# Shaping a minibinder against sigma-24

The target was RNA polymerase subunit sigma-24 from Bacillota, one of the sigma factors that help bacterial RNA polymerase recognize promoters. The site was mostly helical: a long helix running from basic residues to an acidic one, plus a neighboring patch with a tryptophan and several charged side chains.

Target sequence: MKEKLKQMRYINSEIMTIETQIADLKPLNSMDKVKGSTPEFPYTATSFQISGVDIEDYNRRVRRLKSKLVKKKDELLKLQEETQKFIDKIEDSFVRQIITLRYSEGLSWNDIAAKMGNNYSKDSLRKTSERFLKKF

Starting binder, 72 residues: MIERLMEVLRKNRVDPYYPIYYLESGMPLEEIERALARINPKIARLFLELFRELGGDYEKAAEAIEKYDEEN

The two are predicted to dock like this:
């Protein structure tokens, strides 16, 4: 089960990477904002004609890649829901809080200790989580 | 060095599994640098310093970050 909860944090990292990849996929129409390129006839005309064909094909590839990335993101979000259901079913509210802070919110053990109060060390919280997850 | 990187990641609310995922997925180093620098250039700098200290080894860097995160 610890591996399943690590999978949740791994999924979040993959989703963020996919979102970055989507944001970096820009249609070539943003290239018309490039400054300093003096159009040199016929270099610019030839480059523009070749780029025009490549631009259309490039934009189709960009749209296909975005669609594939969105579908992958949706699949990962569904897997994340499974892990959240495990957390929601934890009966011990103290343990549920630790697991939520560590694996859903991604806090360090030090931050969890500070948040839960003076009676808890980072090592005791980590060991409590490990003992609970070992059962699964 | 790992401590400084991890502290800056925490301050920027970046889960350590982001750089771990980049390393494990085999992302080219220049792309990892750009992705981290987009969040905070200090993260990218500290990551590269750690990476060089570990001999430029993707697996060793990912393992070091994961081990520190598991213990802290």
């Amino acid at each position: 089960m610890k591996e399943k909860l690590k999978q949740m944090r791994y999924i979040n990292s993959e989703i963020m990477t996919i979102e970055t990849q989507i944001a970096d996929l820009k249609p070539l129409n943003s290239m018309d904002k490039v400054k300093g390129s003096t159009p040199e006839f016929p270099y610019t005309a030839t480059s523009f004609q070749i780029s025009g064909v490549d631009i259309e094909d490039y934009n189709r590839r960009v749209r296909r890649l975005k669609s594939k990335l969105v579908k992958k993101k949706d699949e990962l979000l569904k897997l994340q829901e499974e892990t959240q259901k495990f957390i929601d079913k934890i009966e011990d509210s103290f343990v549920r809080q630790i697991i939520t802070l560590r694996y859903s919110e991604g806090l360090s053990w030090n931050d969890i200790a500070a948040k839960m109060g003076n009676n808890y060390s980072k090592d005791s919280l980590r060991k409590t989580s490990e003992r609970f997850l070992k059962k699964f | 060095m790992i401590e400084r990187l991890m502290e800056v990641l925490r301050k920027n609310r970046v889960d350590p599994y982001y750089p771990i995922y980049y390393l494990e997925s085999g992302m080219p180093l220049e792309e990892i640098e750009r992705a981290l620098a987009r969040i905070n250039p200090k993260i990218a700098r500290l990551f590269l310093e750690l990476f060089r200290e570990l001999g430029g080894d993707y697996e060793k860097a990912a393992e070091a970050i994961e081990k520190y995160d598991e213990e802290n």

All structures and outcomes here are computed predictions, untested by experiment.

At the start, binder Y17, Y18, Y21 and Y22 on helix 2 lay along the long target helix, flanked by salt bridges from binder D15 to target R9 and binder R38 to target D24. The binder's acidic tail, at the end of helix 5, met target K6, R9 and R102. In each step, a script made one or more swaps in the running best binder.

## The acidic tail

Step 1 was D69Q+E71D, and predicted binding deteriorated relative to the start. Binder D69 had formed salt bridges with target R9 and R102 and a backbone hydrogen bond to R102, while binder E71 only grazed the target. The variant could not be placed reliably. Losing the charge at 69 may have hurt, but the swaps were not separated.

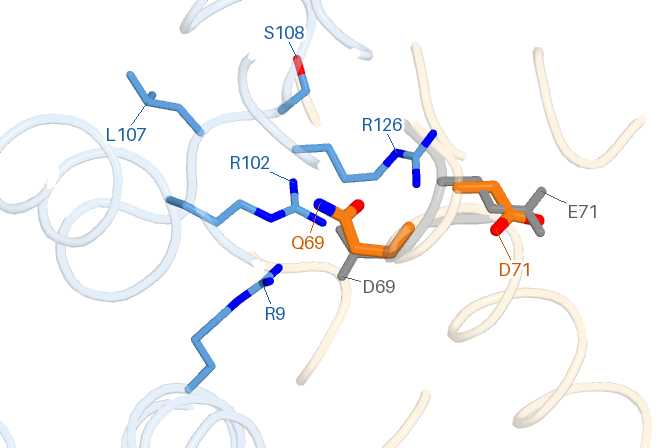
D69Q+E71D overlaid on the earlier pose near target R9, R102 and R126, with old side chains gray, new ones orange and target residues blue. Only one of the repeated predictions is pictured each time, with dashes for its possible hydrogen bonds; the description keeps to bonds found in a majority of the models.

Step 2 tried E70W, and modelled binding dropped sharply. Binder E70 had paired with target K6 and made a backbone hydrogen bond to target W109. No dependable pose emerged with tryptophan, whose bulky, neutral ring probably suited this basic patch poorly.

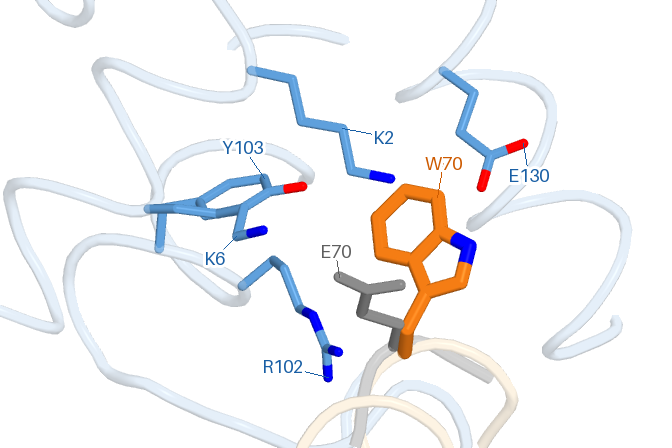
E70W overlaid on the earlier pose near target K2, K6 and R102.

## Helix 2 and the surrounding charges

In a word, the prediction for step 3, R10K+Y21N, was neutral. Binder K10 kept the arginine's salt bridge to target D111. Binder Y21 had rested against target Y10, S13, E14 and T17; asparagine retained only Y10 but hydrogen-bonded to its backbone, while binder Y18 lost its packing against target S13. The new bond may have offset the smaller footprint. The starting design remained the running best.

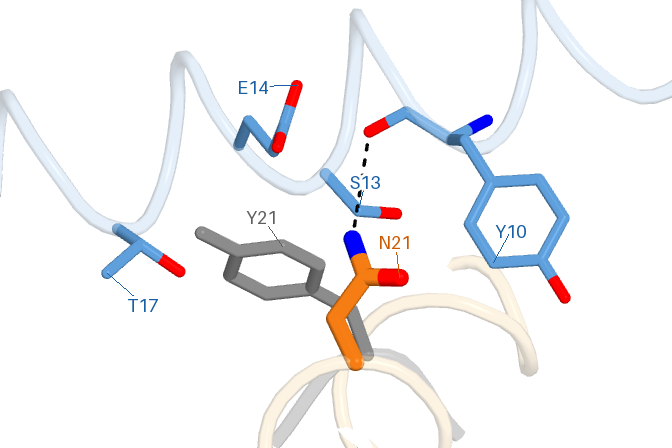
Y21N beside target Y10, S13, E14 and T17.

With Y18L+R38D+D69L in place in step 4, predicted binding fell. Binder Y18 had lain against target S13 and M16, binder R38 had paired with target D24, and binder D69 with target R9 and R102. The new arrangement was uncertain. Aspartate at 38 could have repelled target D24, though any of the swaps might have contributed.

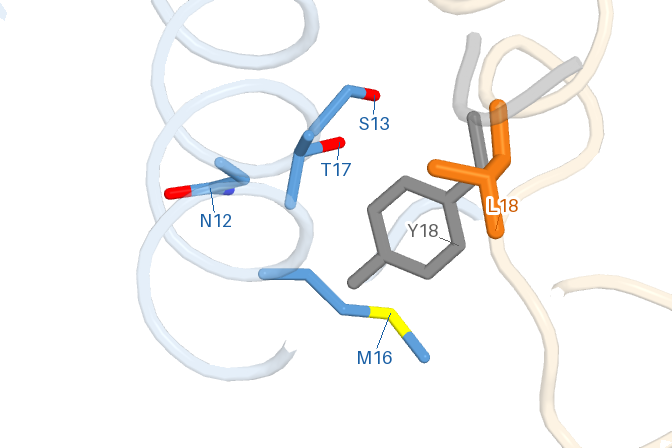
Y18L overlaid on the earlier pose near target S13, M16 and T17.

## The binder's C-terminus

In step 5, the E70K+E71Q variant greatly underperformed the running best in modelled binding. It yielded no trustworthy pose, but lysine put a positive charge where binder E70 had paired with target K6, making repulsion plausible. Binder E71 had been peripheral, although its swap could not be cleared of blame.

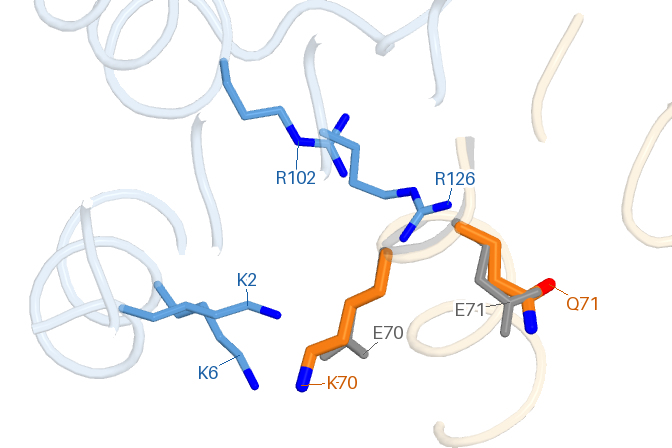
E70K+E71Q overlaid on the earlier pose near target K2, K6, R102 and R126.

Think of step 6, Y17Q+N72T, as a large downgrade to predicted binding. Binder Y17 had leaned on target K6, R9 and Y10. Binder N72 had made a backbone-to-backbone hydrogen bond with target W109 and also hydrogen-bonded to target K122. The variant's placement was unresolved, so either losing the broad aromatic face or altering the terminal residue could have mattered.

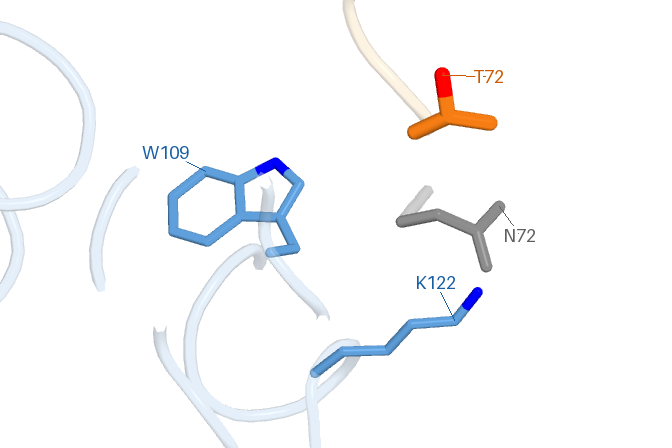
N72T beside target W109 and K122.

Step 7 brought E24F+N72M, and computed binding deteriorated severely. Binder E24 had only brushed target Y10, while methionine lacked the amide that binder N72 could offer target K122. With no reliable structure, suspicion fell on position 72, shared with the previous step, but the added phenylalanine could also have interfered.

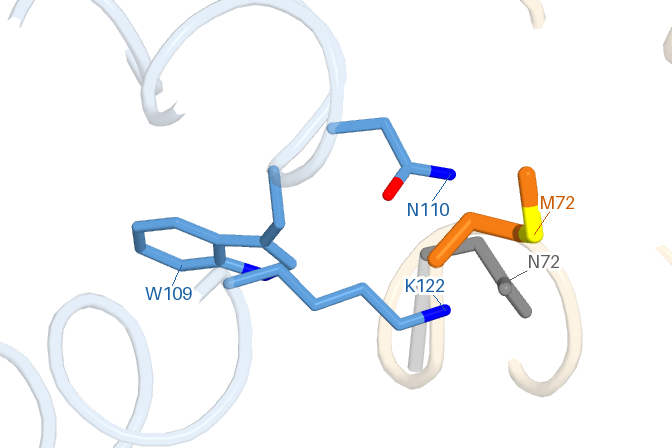
N72M beside target W109, N110 and K122.

## The tyrosine face of helix 2

Step 8 tried D15W+Y18T+Y21L, and predicted binding dropped steeply. The swaps removed the acid that had paired with target R9 and the rings that had covered the target helix from Y10 to T17. The binder's position became uncertain, and this step alone could not apportion the loss.

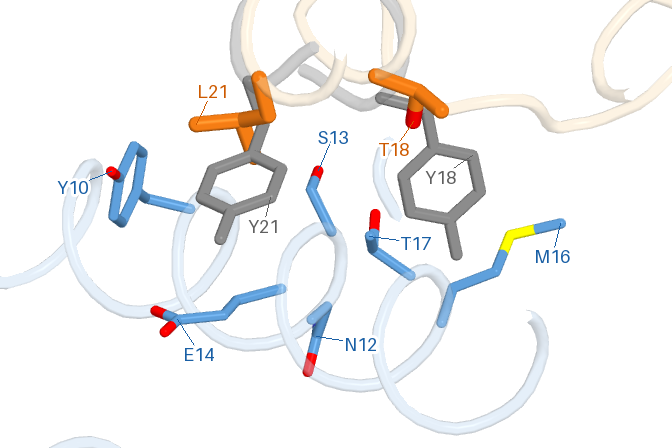
Y21L and Y18T overlaid on the earlier pose near target Y10, S13, E14, M16 and T17.

Summed up briefly, the prediction for step 9, Y21L alone, was much worse. Tyrosine had spanned target Y10, S13, E14 and T17, whereas leucine gave no settled pose. Size seemed an incomplete explanation, since the small asparagine had been tolerated alongside R10K. This rather polar surface may prefer a side chain able to hydrogen-bond, as both tyrosine and asparagine can.

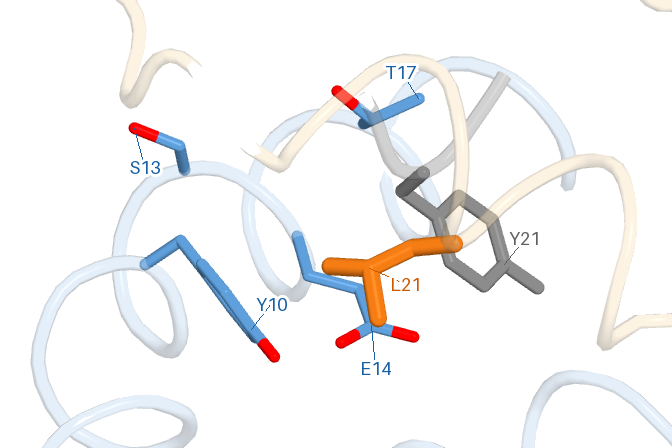
Y21L beside target Y10, S13, E14 and T17.

With Y21L+D69E+E71R in place in step 10, modelled binding fell a long way. Besides replacing the tyrosine, the swaps lengthened the acid facing target R9 and R102 and put a positive charge near target K122 and R126. The new contacts could not be established, but Y21L had already been enough for a large loss.

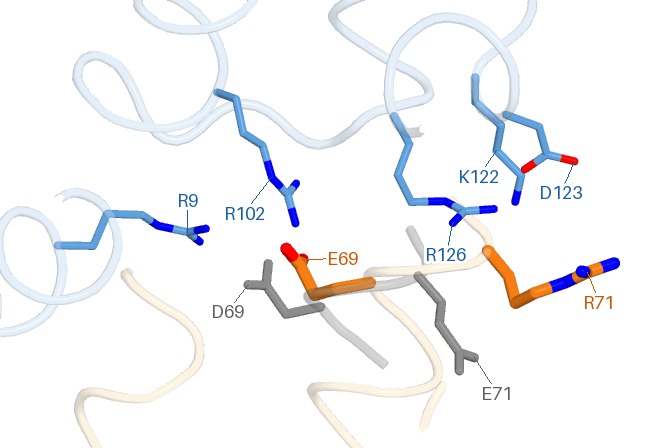
D69E and E71R overlaid on the earlier pose near target R9, R102, K122 and R126.

## Around target T17 and the basic patch

In step 11, the Y22H+E66R variant outperformed the running best in predicted binding and took its place. Binder H22 sat against target T17, as the tyrosine had. Binder R66 gave up the glutamate's salt bridge to target K6 and found no steady partner. Over on helix 3, binder R34 gained a salt bridge to target D24. A small shift in seating may have helped, but neither swap could be credited alone.

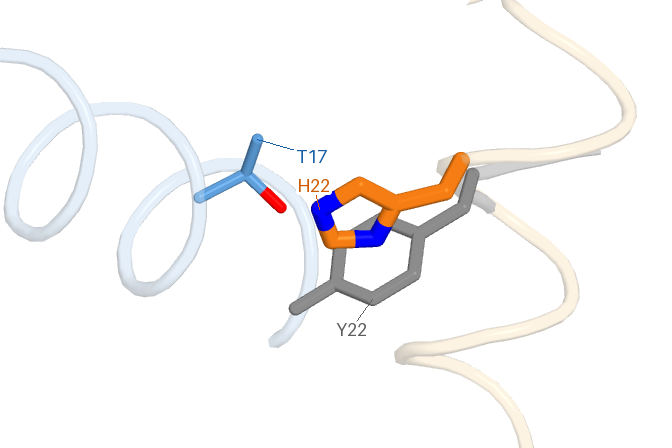
Y22H beside target T17.

Think of step 12, D69E, as a downgrade to computed binding. Glutamate kept the salt bridges to target R9 and R102 and the backbone hydrogen bond to R102. The losses lay elsewhere: binder R34 parted from target D24, binder I39 from target M16, and binder N72 from the backbone of target N110. Accommodating the longer acid in the same salt bridges may have nudged the whole binder.

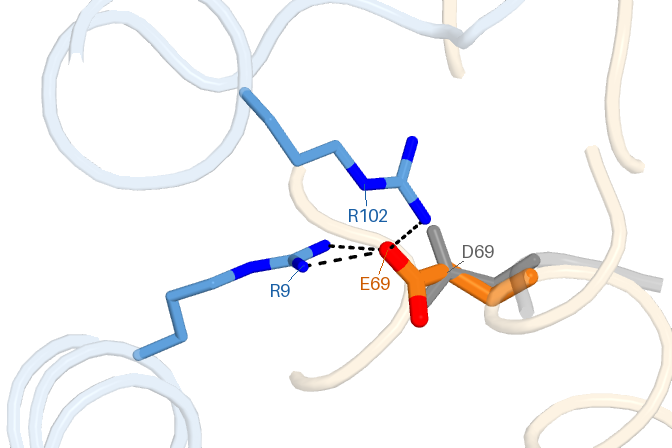
D69E beside target R9 and R102.

Step 13 was I39V+D69L, and predicted binding deteriorated heavily. Valine trimmed the side chain touching target M16, and leucine removed the charge facing target R9 and R102. No convincing pose was found; perhaps loosening both regions together left too little support.

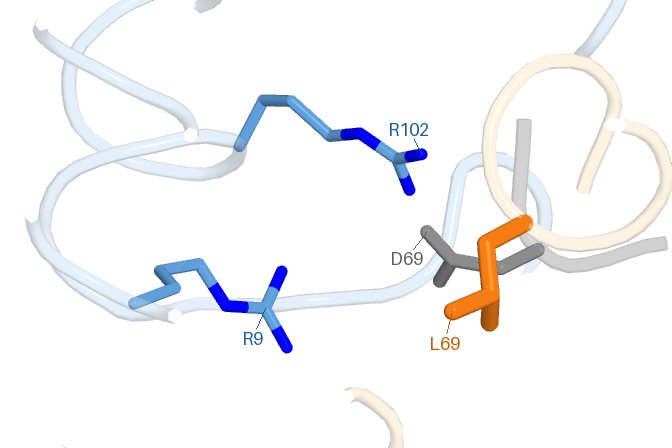
D69L beside target R9 and R102.

## Helix 3 and its neighbors

Step 14 tried A35L+I39V+E59K, and modelled binding rose greatly, making this the running best. Binder A35 had made no lasting contact, but leucine reached target T20. Binder V39 now only skimmed target M16, position 59 stayed off the interface, and binder H22 gained a hydrogen bond to target T17. Leucine covering the threonine, whose methyl group suits nonpolar packing, was an appealing explanation, though no variant isolated it.

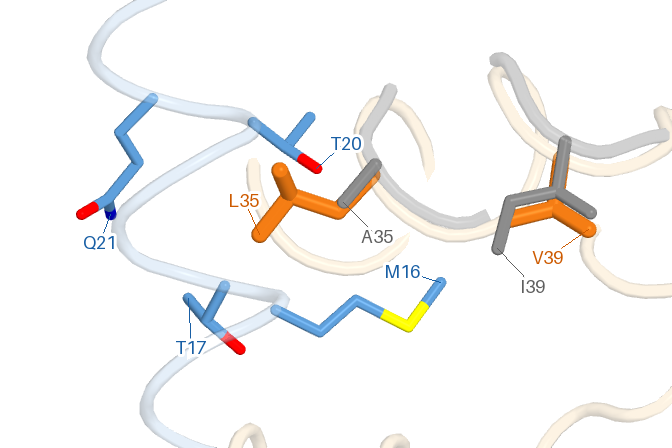
A35L and I39V beside target M16, T17, T20 and Q21.

The one-word prediction for step 15, P41E, was neutral. Neither proline nor glutamate at this helix 4 position engaged the target consistently, which probably explained the indifference. The swap was not kept.

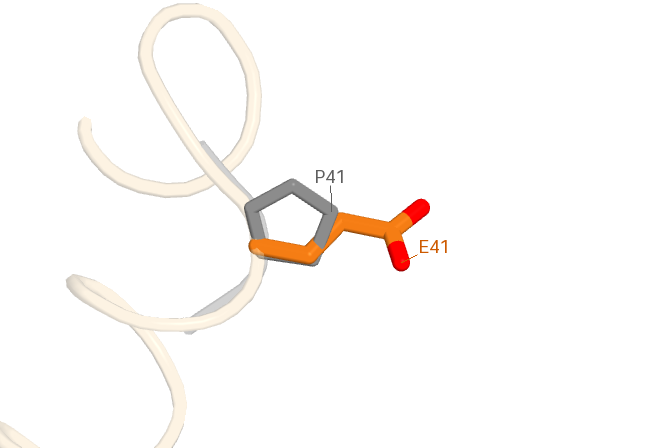
P41E, with no target residue close enough to draw.

With H22Q+E24M in place in step 16, predicted binding fell sharply. In the running best, binder H22 both touched and hydrogen-bonded to target T17, and binder E24 had come to hydrogen-bond with target Y10. The variant's geometry was unclear, but methionine would be a poor substitute in that bond, and flexible glutamine might not reproduce the ring's fit.

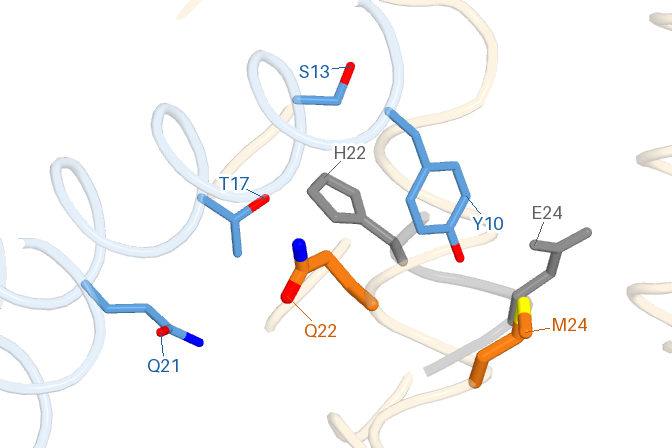
H22Q+E24M overlaid on the earlier pose near target Y10, S13, T17 and Q21.

In step 17, the E31D+R34L+E71A variant trailed far behind the running best in computed binding. Binder R34 had paired with target D24, whereas binder E31 lightly touched target Q21 and binder E71 skirted the patch around target W109. Losing the salt bridge was the simplest reading, though a tentative one given the combined swaps and an unreliable pose.

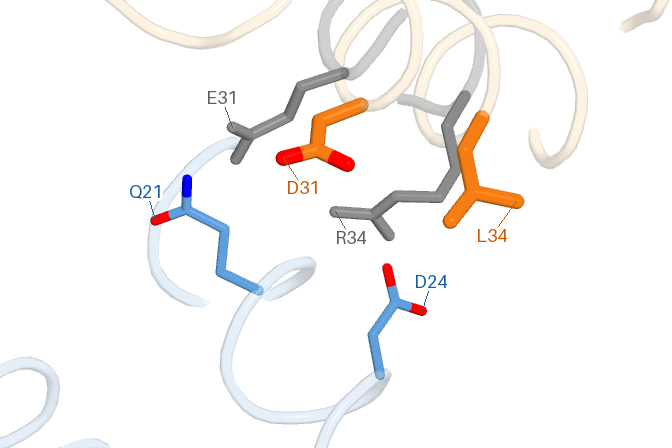
E31D and R34L overlaid on the earlier pose near target Q21 and D24.

## Around target R9 and Y10

Think of step 18, D69L alone, as an upgrade to predicted binding; it joined the running best. Leucine gave up the salt bridges to target R9 and R102 but kept the backbone hydrogen bond to R102. Binder E70 gained a salt bridge to target K2, while also nearing the like charge of target E130. Binder Y17 slipped off target K6, and binder N72 lost a backbone bond to target N110.

These mixed changes did not clearly explain the gain. D69L had also appeared in the losses of steps 4 and 13, so its value probably depended on context. Perhaps firmer contact along helix 3 had made the aspartate's salt bridges dispensable.

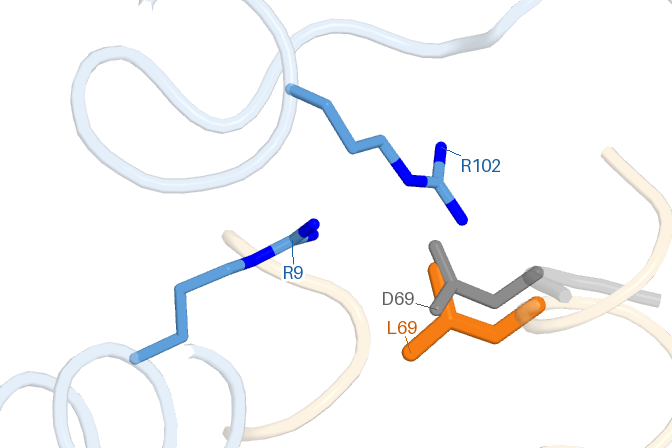
D69L beside target R9 and R102.

Step 19 was Y21F+R66M+N72L, and modelled binding deteriorated greatly. Binder Y21 by then hydrogen-bonded to target K68, and phenylalanine kept its ring but lacked its hydroxyl. Leucine removed the amide of binder N72 near target K122, while binder R66 had scarcely met target Y10. No firm pose resulted. Lost polar groups would fit the earlier results at 21 and 72, but neither swap was isolated.

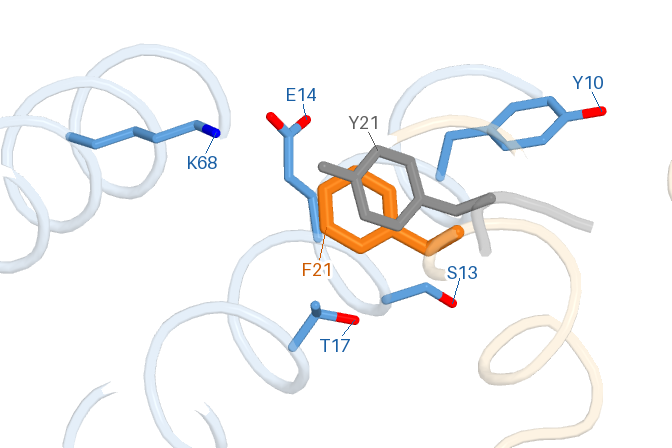
Y21F beside target Y10, E14, T17 and K68.

## What this target wants from a binder

The overall best came from step 18. It carried Y22H+A35L+I39V+E59K+E66R+D69L, had a confidently modelled interface, and was predicted to bind far better than the start.

Final sequence: MIERLMEVLRKNRVDPYYPIYHLESGMPLEEIERLLARVNPKIARLFLELFRELGGDYKKAAEAIRKYLEEN

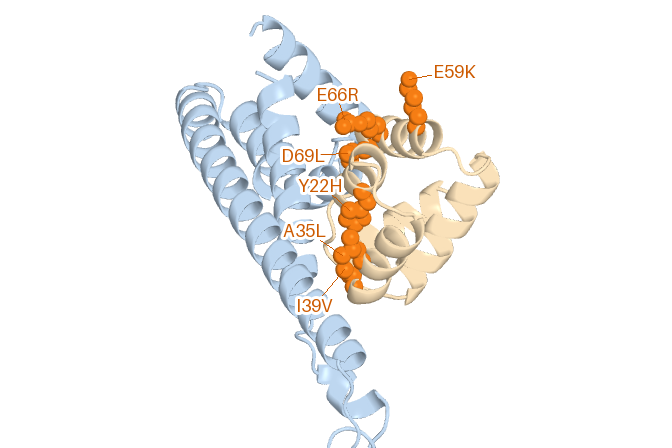
The final complex, with the target pale blue, the binder pale orange and side chains that differ from the start as orange spheres.

The predictions favored a helix 2 face that combined packing with hydrogen bonding. Binder Y17 and Y18 covered the target helix, binder H22 met target T17, and binder E24 met target Y10. The clearest evidence concerned binder position 21, where tyrosine was strongly preferred to leucine and a polar group appeared useful.

On helix 3, the favored design set binder L35 against target T20, binder E31 by target Q21, and binder R34 and R38 around target D24. Elsewhere, binder D15 paired with target R9, and either arginine or lysine at binder position 10 paired with target D111. Support for these choices came from modelled contacts and combined swaps.

At the tail, the predictions favored glutamate at binder position 70 facing target K2 and K6 and, less certainly, asparagine at 72 beside target W109 and K122. Binder position 69 contributed through its backbone and, in the improved design, did better as leucine than aspartate. The models argued against tryptophan at 70 and glutamate at 69 and, more tentatively, against a positive charge at 70 or purely nonpolar side chains at 21, 24, 34 and 72.